The target, a bacterial phosphatidylinositol kinase or one domain of it: MNRKGKVFFNGTPAGVIEQNDDGYIFAYDKEYLEDKSSKPISLTLPMRDEPYTSKTIFPFFDGLIPEGWLLDIATNNWKLNPRDRMGLLLAVCGDCIGAVHIEEIKA

The starting binder, a nanobody of 117 residues: QLQLVESGGGLVQAGGSLRLSCTASGSSDAYGWFRQGPGKEREFVASINLIDGRIYYVDSVKGRFTISRDNAKNTLYLQMNSLKSEDTAVYYCAAVTFEEGRMKFHWGKGTRVTVSS

Backbone model:
């Protein structure tokens, strides 16, 4: 199952987070890397051309998922699976207060 | 579009009380109060889940603030007692919905609370 999210930093498209059968991939957009004013979305994900890969969700993205009252609403009211971290990321991190937000890329 | 209108803000002395109101034009799954002090980020204050009745507070207001709802008037309240200068902020009402598989916040315009010493 392939799911993708467009990652925005302060409203600017910065990269793409993807989940596939092998794990997770994050890559910065070429245009973002070429803009001299760009900053990394996280100190744990420095800007570079090569994609990042991981068998599990990157800690930075997992940390965007709320853990308090909003997670309770998502799992209890909306019946989202709390173990599906990518599903939560795409569902609840698109209209968030912080500097990073994520919009699902639908096939 | 869900509309939220706050009222009840004002100037109050430390130790005093205020009650904020928020009237909603429609339904949601949960309501909350947030606040933003000068030069600060908007922070969570209190929420109520309208499906199961669960209530949450940020630690700094526990025992002093009470969130409640009048379902007949579609109105959310925040009773603020034992007010402190650090409670000075613009208070925002928020509603949370689930639309096309995504969480969505709806915000009011805010009401100003000033706590003087």
């Amino acid at each position: 199952m392939n799911r993708k999210g467009k990652v925005f930093f302060n409203g600017t498209p910065a990269g793409v987070i993807e989940q596939n059968d092998d794990g997770y991939i994050f890559a910065y957009d070429k245009e973002y890397l070429e803009d001299k004013s760009s900053k990394p979305i996280s100190l744990t994900l420095p800007m570079r051309d090569e994609p990042y890969t991981s068998k599990t969700i990157f800690p930075f993205f997992d940390g965007l998922i709320p853990e308090g009252w909003l997670l309770d609403i998502a799992t209890n009211n909306w019946k989202l699976n709390p173990r599906d971290r990518m599903g939560l990321l795409l569902a609840v991190c698109g209209d968030c207060i912080g500097a990073v937000h994520i919009e699902e890329i639908k096939a | 579009q869900l509309q939220l209108v706050e009222s009840g803000g004002g100037l109050v002395q430390a130790g005093g009380s205020l009650r904020l109101s928020c009237t909603a034009s429609g339904s949601s799954d949960a309501y909350g109060w947030f606040r933003q002090g000068p030069g600060k980020e908007r922070e969570f204050v209190a929420s109520i889940n309208l499906i199961d009745g669960r209530i949450y507070y940020v630690d700094s207001v526990k025992g002093r603030f009470t969130i409640s709802r009048d379902n007949a008037k579609n109105t959310l309240y925040l009773q603020m007692n034992s007010l402190k200068s650090e409670d000075t902020a613009v208070y925002y009402c928020a509603a949370v919905t689930f639309e096309e598989g995504r969480m969505k916040f709806h915000w009011g315009k805010g009401t100003r609370v000033t706590v003087s010493s």

The site is largely helical. The target presents a nonpolar surface made of Trp69, Leu70, Ile73, Trp78, Ala91 and Val92, extended by the loop residues Leu80 and Ile97, with polar groups supplied by Asp72, Asn77 and Asp95. The nanobody meets it with both loop and framework residues. Every structure and every effect on binding described here comes from computation rather than experiment. Residues are numbered sequentially along each chain, not by an antibody scheme. Each round tests a mutation against the incumbent, the best design so far, and only an improvement is carried forward.

The first round tests F105V. The binder's Phe105 lies against target Leu70 and makes a backbone hydrogen bond to Asp95. Placed in the incumbent, the mutation shifts predicted binding unfavorably. Valine keeps the hydrogen bond but no longer reaches Leu70, which suggests that the bulk of the ring contributes something the backbone alone cannot supply. Phenylalanine stays.

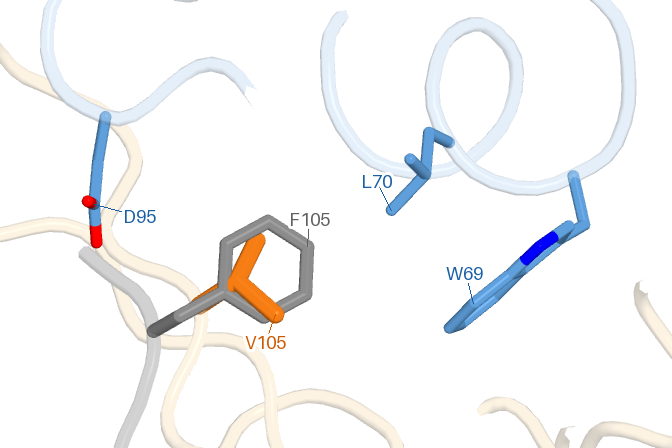
F105V beside target Trp69, Leu70 and Asp95, with the old side chain in gray, the new one in orange and the target's residues in blue. Throughout, dashed lines are the polar contacts of just the one model drawn; the text goes by what most predictions agree on, which may be fewer bonds.

In the second round, R54T replaces a binder arginine that forms a salt bridge with target Asp72. Introducing it leaves the modelled affinity about unchanged, and it is not kept. Threonine finds no lasting contact with the target, so the bridge appears dispensable. An ion pair often yields little net benefit, because both charges must shed water to form it.

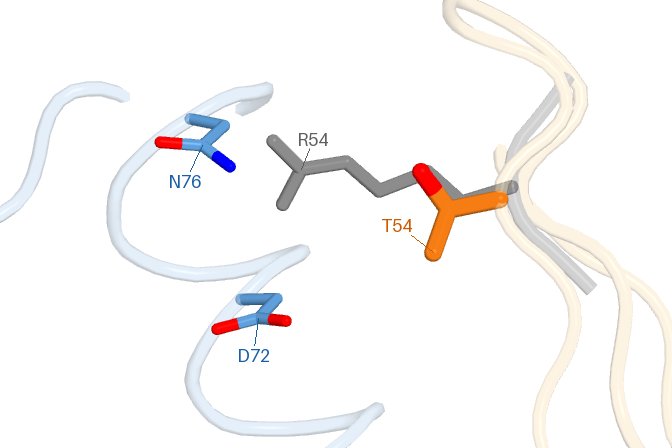
R54T, shown with target Asp72 and Asn76.

The binder is next changed by R102F, at an arginine that only grazes target Leu90 and Ala91. The prediction is no net effect on binding, so arginine remains. The phenyl ring settles against target Glu104 and Lys106. It can cover the aliphatic parts of those side chains but has no hydrogen bond to offer their charged ends, which may be why the added contact brings no gain.

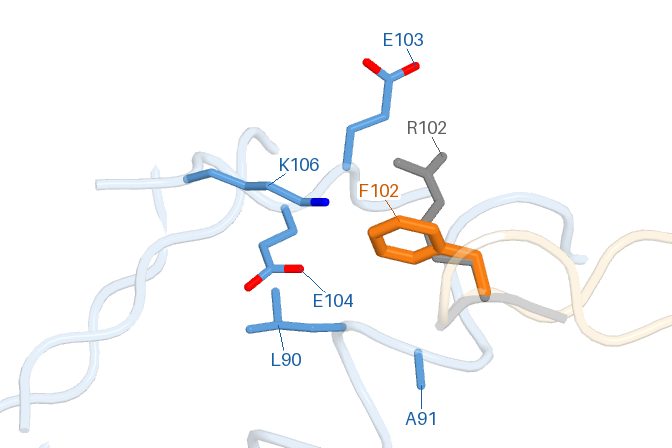
R102F among target Leu90, Ala91, Glu103, Glu104 and Lys106.

N49T alters the binder asparagine that hydrogen-bonds to target Asn77. Computed against the incumbent, the outcome is flat for binding. Threonine gives up that bond and rests against target Ile73 instead. A polar contact seems to have been exchanged for a nonpolar one of similar worth, and the binder keeps Asn49.

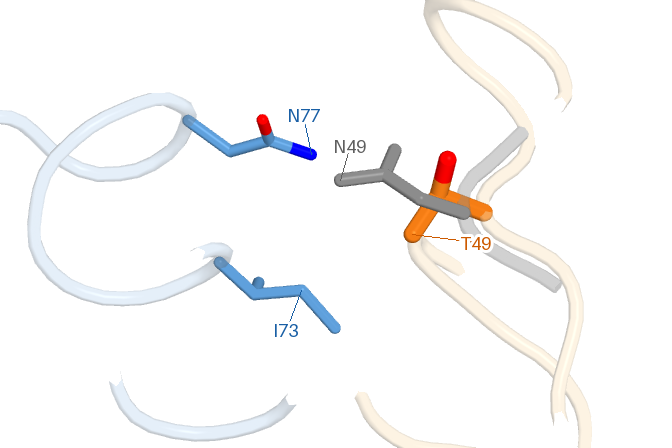
N49T beside target Ile73 and Asn77.

R102V returns to the binder's Arg102 and its glancing contact with target Leu90 and Ala91. Taken alone, this variant is expected to bind about as tightly as the incumbent, and it is set aside. Valine skims the same residues just as lightly. Neither the length nor the charge of arginine appears to be doing much here.

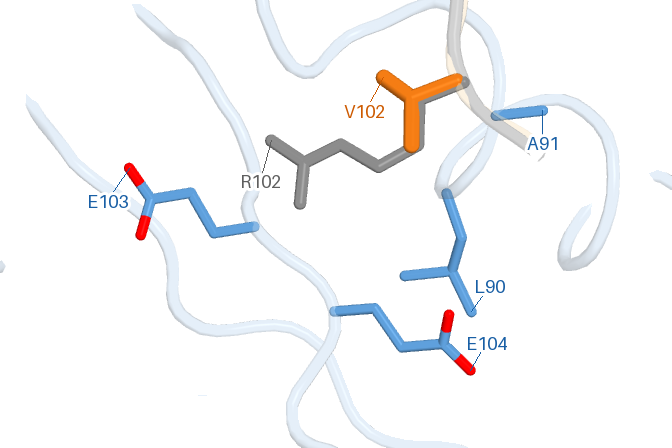
R102V, shown with target Leu90, Ala91, Glu103 and Glu104.

The sixth round tests M103L. The binder's Met103 nestles against target Trp78 and Val92, while its main chain hydrogen-bonds to that of Ala91. In the incumbent, the mutation leaves predicted binding where it was. Leucine reproduces these contacts, probably because it is an aliphatic side chain of much the same volume. Methionine is retained.

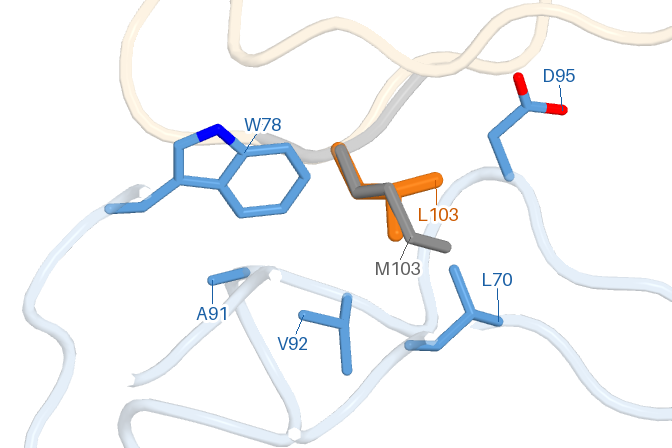
M103L among target Leu70, Trp78, Ala91, Val92 and Asp95.

F98V shortens a binder side chain that lies against target Trp78 and Leu80. Introducing it decreases the computed affinity. Valine still meets Trp78 but loses Leu80. New contacts elsewhere, from binder Val96 to target Ile73 and from binder Phe105 to target Trp69, do not make up the difference. The likely advantage of phenylalanine, which stays, is that it spans the nonpolar surface from the helix to the adjoining loop.

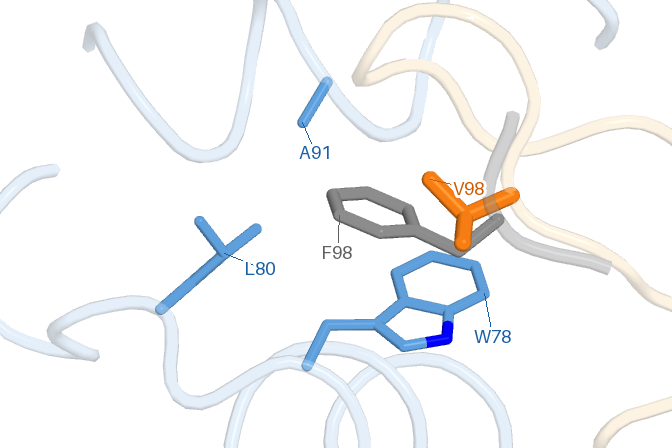
F98V beside target Trp78, Leu80 and Ala91.

The binder is then changed by F105Y, which adds a hydroxyl to the residue that touches target Leu70 and bonds through the backbone to Asp95. What follows is a predicted enhancement of binding, and this variant becomes the incumbent. Tyrosine keeps the backbone bond and now lies against target Trp69, Asp95 and Ile97 in place of Leu70. Elsewhere, binder Tyr56 loses its hydrogen bond to target Asp72. Considered alongside valine, the result suggests that this position rewards a large ring, and that one with a polar tip sits better on the mixed polar and nonpolar surface of the target loop.

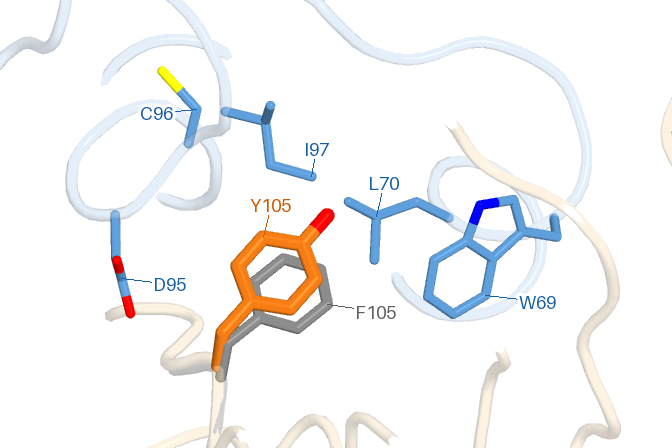
F105Y among target Trp69, Leu70, Asp95, Cys96 and Ile97.

The ninth round tests R102Y, again replacing the binder arginine that brushes target Leu90 and Ala91. Computed against the incumbent, the outcome is positive for binding, and R102Y is carried forward with F105Y. Tyrosine fits against target Leu90, Glu104 and Lys106 and forms a hydrogen bond to Glu104. Phenylalanine reaches the same charged residues without benefit, so the hydroxyl is the probable difference, although the two rings are tested in binders that also differ at position 105.

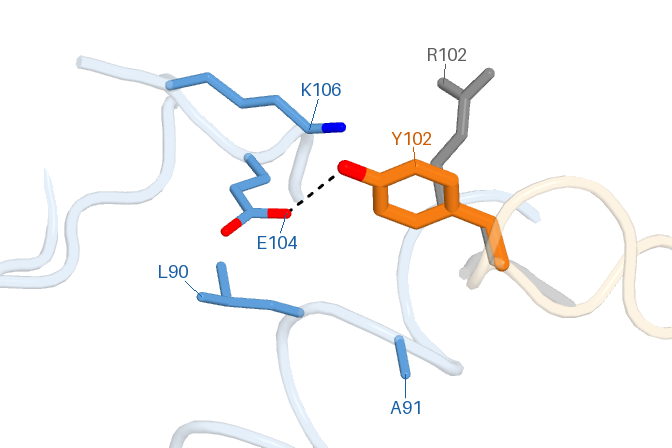
R102Y, shown with target Leu90, Ala91, Glu104 and Lys106.

G101W puts the largest side chain on a binder glycine that makes only faint contact with target Ala91. This variant is predicted to bind far less tightly than the incumbent and is dropped. The model cannot place it reliably on the target, so no new contacts can be described. There may be too little room for an indole, or the binder loop may need a backbone conformation that glycine adopts more easily than other residues.

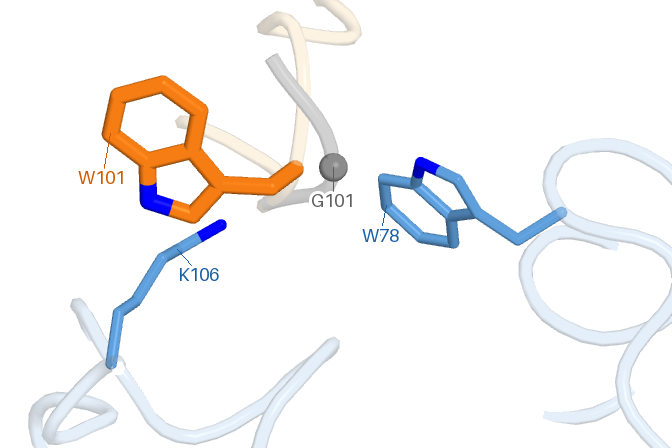
G101W, shown with target Trp78 and Lys106.

R54I revisits the salt bridge between binder Arg54 and target Asp72. Placed in the incumbent, it leaves modelled binding about where it was and is not adopted. Isoleucine scarcely reaches Asp72, but other contacts adjust. Binder Asn49 gains a hydrogen bond to that aspartate and a contact with target Ile73, and binder Asp52 bonds to target Asn76, while binder Asp29 loses its bond to target Trp78. These shifts may offset one another, and as with threonine the salt bridge looks optional.

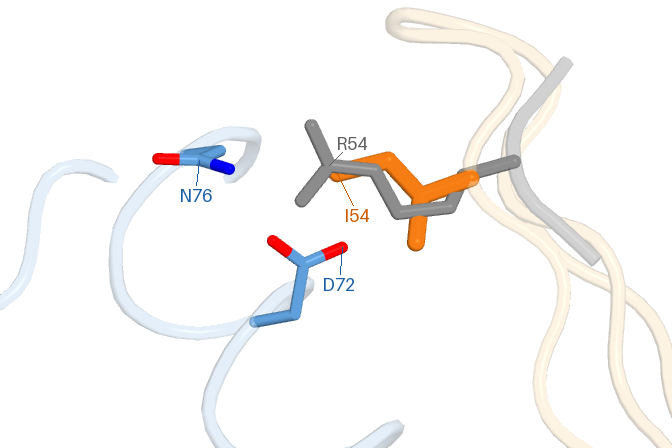
R54I beside target Asp72 and Asn76.

In the twelfth round, E99S removes a charge from a binder residue with no persistent target contact. Introducing it leaves the predicted affinity essentially unchanged. Serine also stays clear of the target, and the loss of a contact between binder Met103 and target Leu70 carries no evident cost. The side chain at position 99 probably plays little part in recognition, and glutamate remains.

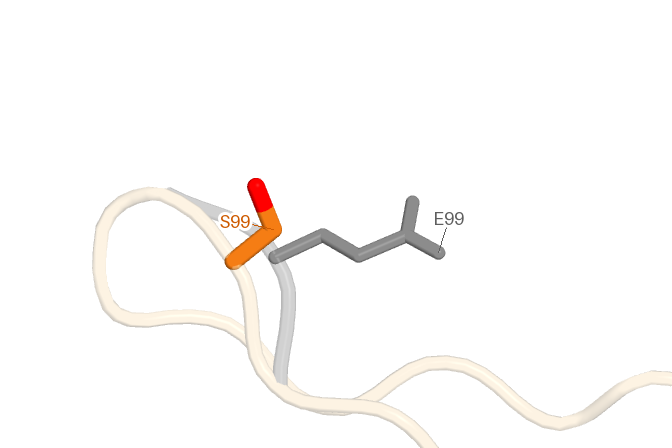
E99S, with no target residue near enough to be drawn.

The binder is next changed by D29Q, where the aspartate both leans on target Trp78 and hydrogen-bonds to it. The computed result is no net effect on binding, and the incumbent stands. Glutamine has only marginal contact with target Asn77 and Trp78, while binder Val96 picks up target Leu70. Either the hydrogen bond is worth little or the new nonpolar contact compensates for it.

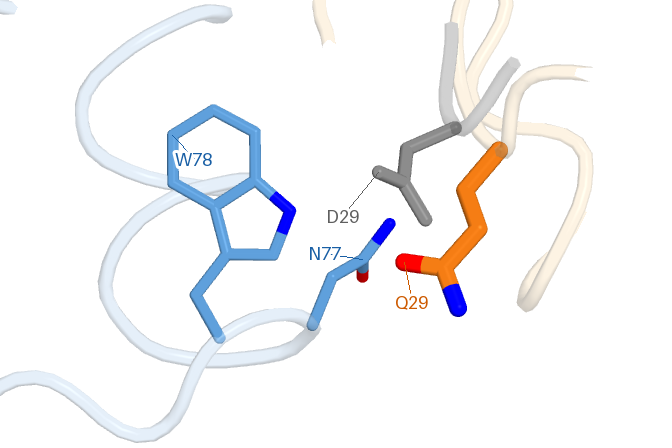
D29Q beside target Asn77 and Trp78.

I51N places an amide where the binder's Ile51 rests against target Asn77. Computed against the incumbent, the outcome is flat for binding. Asparagine preserves the contact and adds a hydrogen bond to Asn77. That bond plausibly just replaces those the two amides would otherwise make with water. Isoleucine stays.

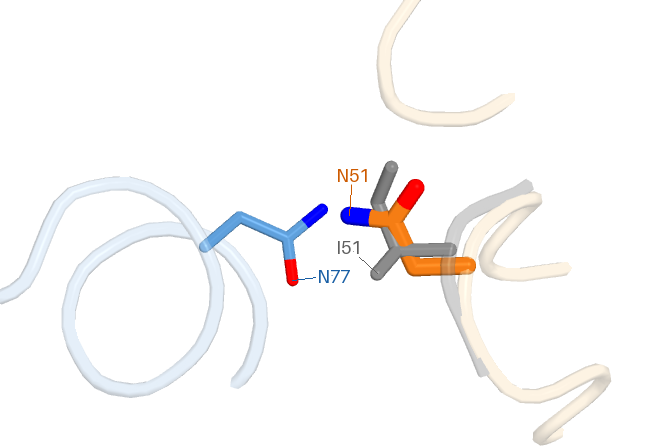
I51N, shown with target Asn77.

D29I puts a branched hydrocarbon in place of binder Asp29, the residue that touches and bonds to target Trp78. Taken alone, the variant is expected to bind less tightly than the incumbent, and it is not kept. Isoleucine leaves Trp78 for target Asn77. Binder Ile51 loses its own contact with Asn77 and binder Tyr105 parts from target Trp69, although binder Val96 gains target Leu70. Since glutamine gives up the same hydrogen bond without penalty, the cost more likely lies in this wider disturbance of packing.

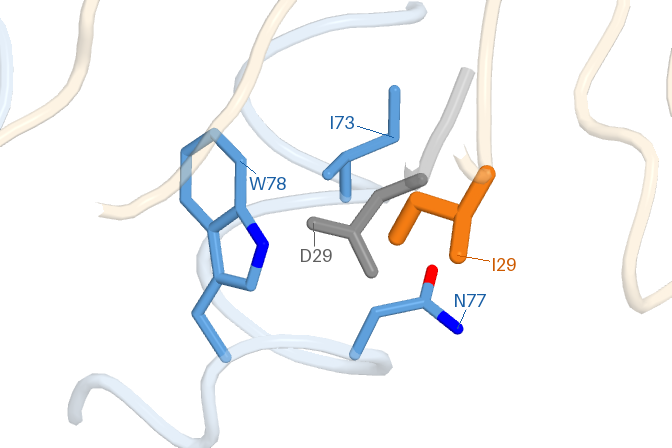
D29I among target Ile73, Asn77 and Trp78.

The sixteenth round tests Y102T. The binder's Tyr102 lies across target Leu90, Glu104 and Lys106, with a hydrogen bond to Glu104. Placed in the incumbent, the mutation shifts predicted binding unfavorably. Threonine merely skims target Leu90 and Ala91, as arginine and valine do. A hydroxyl apparently helps here only when the side chain is long enough to carry it to the glutamate, and tyrosine is retained.

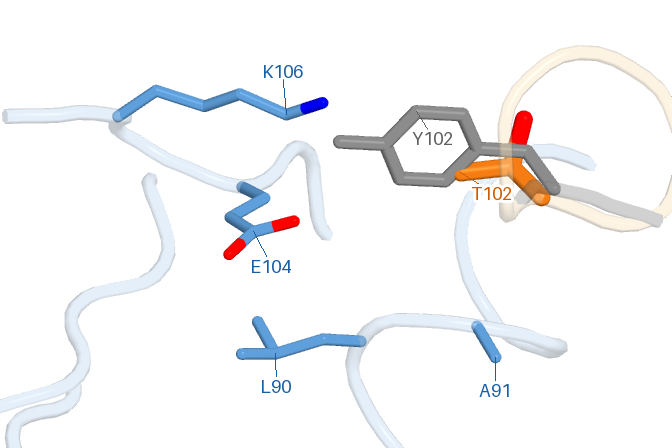
Y102T beside target Leu90, Ala91, Glu104 and Lys106.

M103Y replaces the binder methionine, which in the incumbent sits among target Leu70, Trp78 and Val92 and shares a main-chain hydrogen bond with Ala91. Introducing it greatly decreases the modelled affinity, so methionine stays. No dependable bound arrangement emerges for the variant. Given that leucine is tolerated, a reasonable inference is that this nonpolar recess accepts a medium aliphatic chain but not a larger, rigid ring with a polar end.

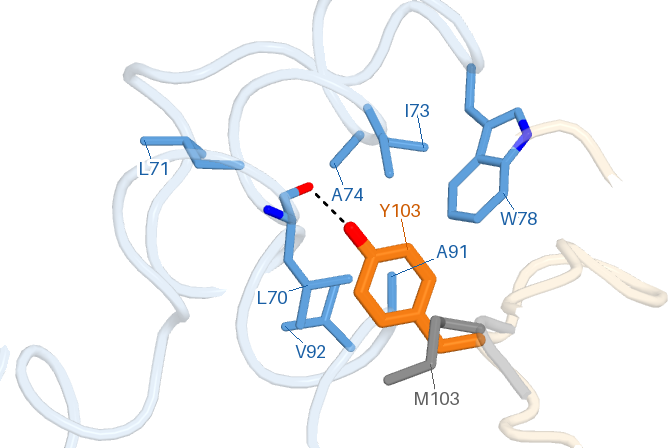
M103Y, shown with target Leu70, Leu71, Ile73, Ala74, Trp78, Ala91 and Val92.

The binder is then changed by G101Y, at the glycine that just reaches target Ala91. What follows is a severe predicted impairment of binding, and glycine is kept. Tyrosine brushes target Trp78, Leu90, Ala91 and Lys106 without settling against any of them. These light contacts do not themselves explain so large a loss. The similar result with tryptophan points to crowding or to a distorted binder loop.

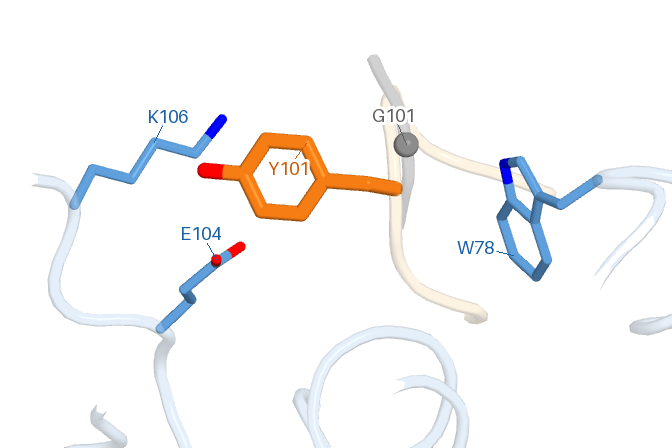
G101Y, shown with target Trp78, Glu104 and Lys106.

The nineteenth round tests D52T, at a binder aspartate that holds no stable contact with the target. Computed against the incumbent, the outcome is positive for binding, and the mutation is adopted. Threonine hydrogen-bonds to target Asp72 and rests against Asn76. Binder Asn49 also gains a bond to Asp72, and binder Val96 meets target Ile73. Exchanging a carboxylate for a neutral hydrogen-bond donor probably relieves repulsion near Asp72 and lets this part of the binder fit the helix more closely.

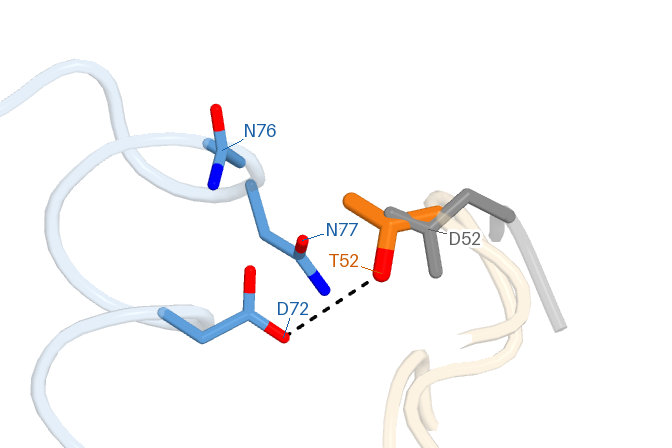
D52T beside target Asp72, Asn76 and Asn77.

The best design overall is D52T/R102Y/F105Y. It is predicted to bind far better than the starting nanobody, and its interface is modelled with confidence.

Its sequence: QLQLVESGGGLVQAGGSLRLSCTASGSSDAYGWFRQGPGKEREFVASINLITGRIYYVDSVKGRFTISRDNAKNTLYLQMNSLKSEDTAVYYCAAVTFEEGYMKYHWGKGTRVTVSS

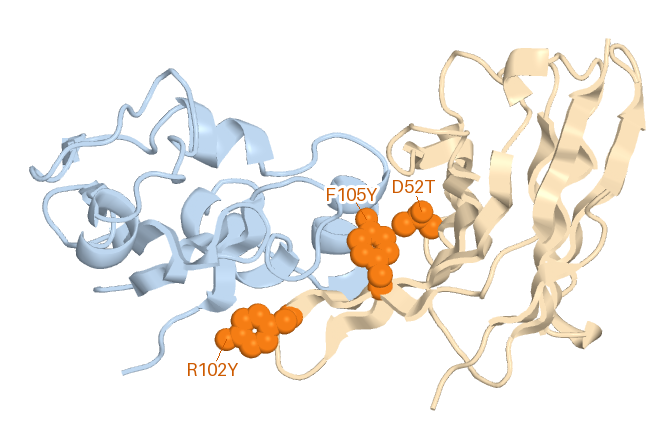
The whole final complex, with the target in pale blue, the binder in pale orange and the side chains of D52T/R102Y/F105Y as orange spheres.

The predictions favor a binder that covers the target's Trp69 and Trp78 with closely fitted, mostly nonpolar side chains. In the final model, binder Phe34, Phe44, Ser47, Tyr56, Val96 and Tyr105 surround target Trp69, while binder Val96, Phe98 and Met103 cover target Trp78. Binder Phe34, Tyr105 and Trp107 also meet target Ile97. Of these binder positions only 98, 103 and 105 are varied. Position 98 prefers the reach of phenylalanine to valine, 103 takes methionine or leucine, and 105 does best with tyrosine. Backbone hydrogen bonds to target Ala91 and Asp95 accompany this packing.

Around that core, the predictions favor neutral hydrogen-bond donors that reach the target's acidic residues while also packing against their neighbors: tyrosine at binder position 102 for target Glu104, and threonine at binder position 52 for target Asp72. A polar contact is not automatically valuable, since neither removing the salt bridge at binder position 54 nor adding a hydrogen bond at 51 appreciably moves computed binding. Binder positions 49 and 99 likewise tolerate the mutations tried. The binder changes to avoid are small side chains in place of the rings at 98, 102 and 105, isoleucine at 29, and above all tyrosine at 103 or a large aromatic residue in place of Gly101.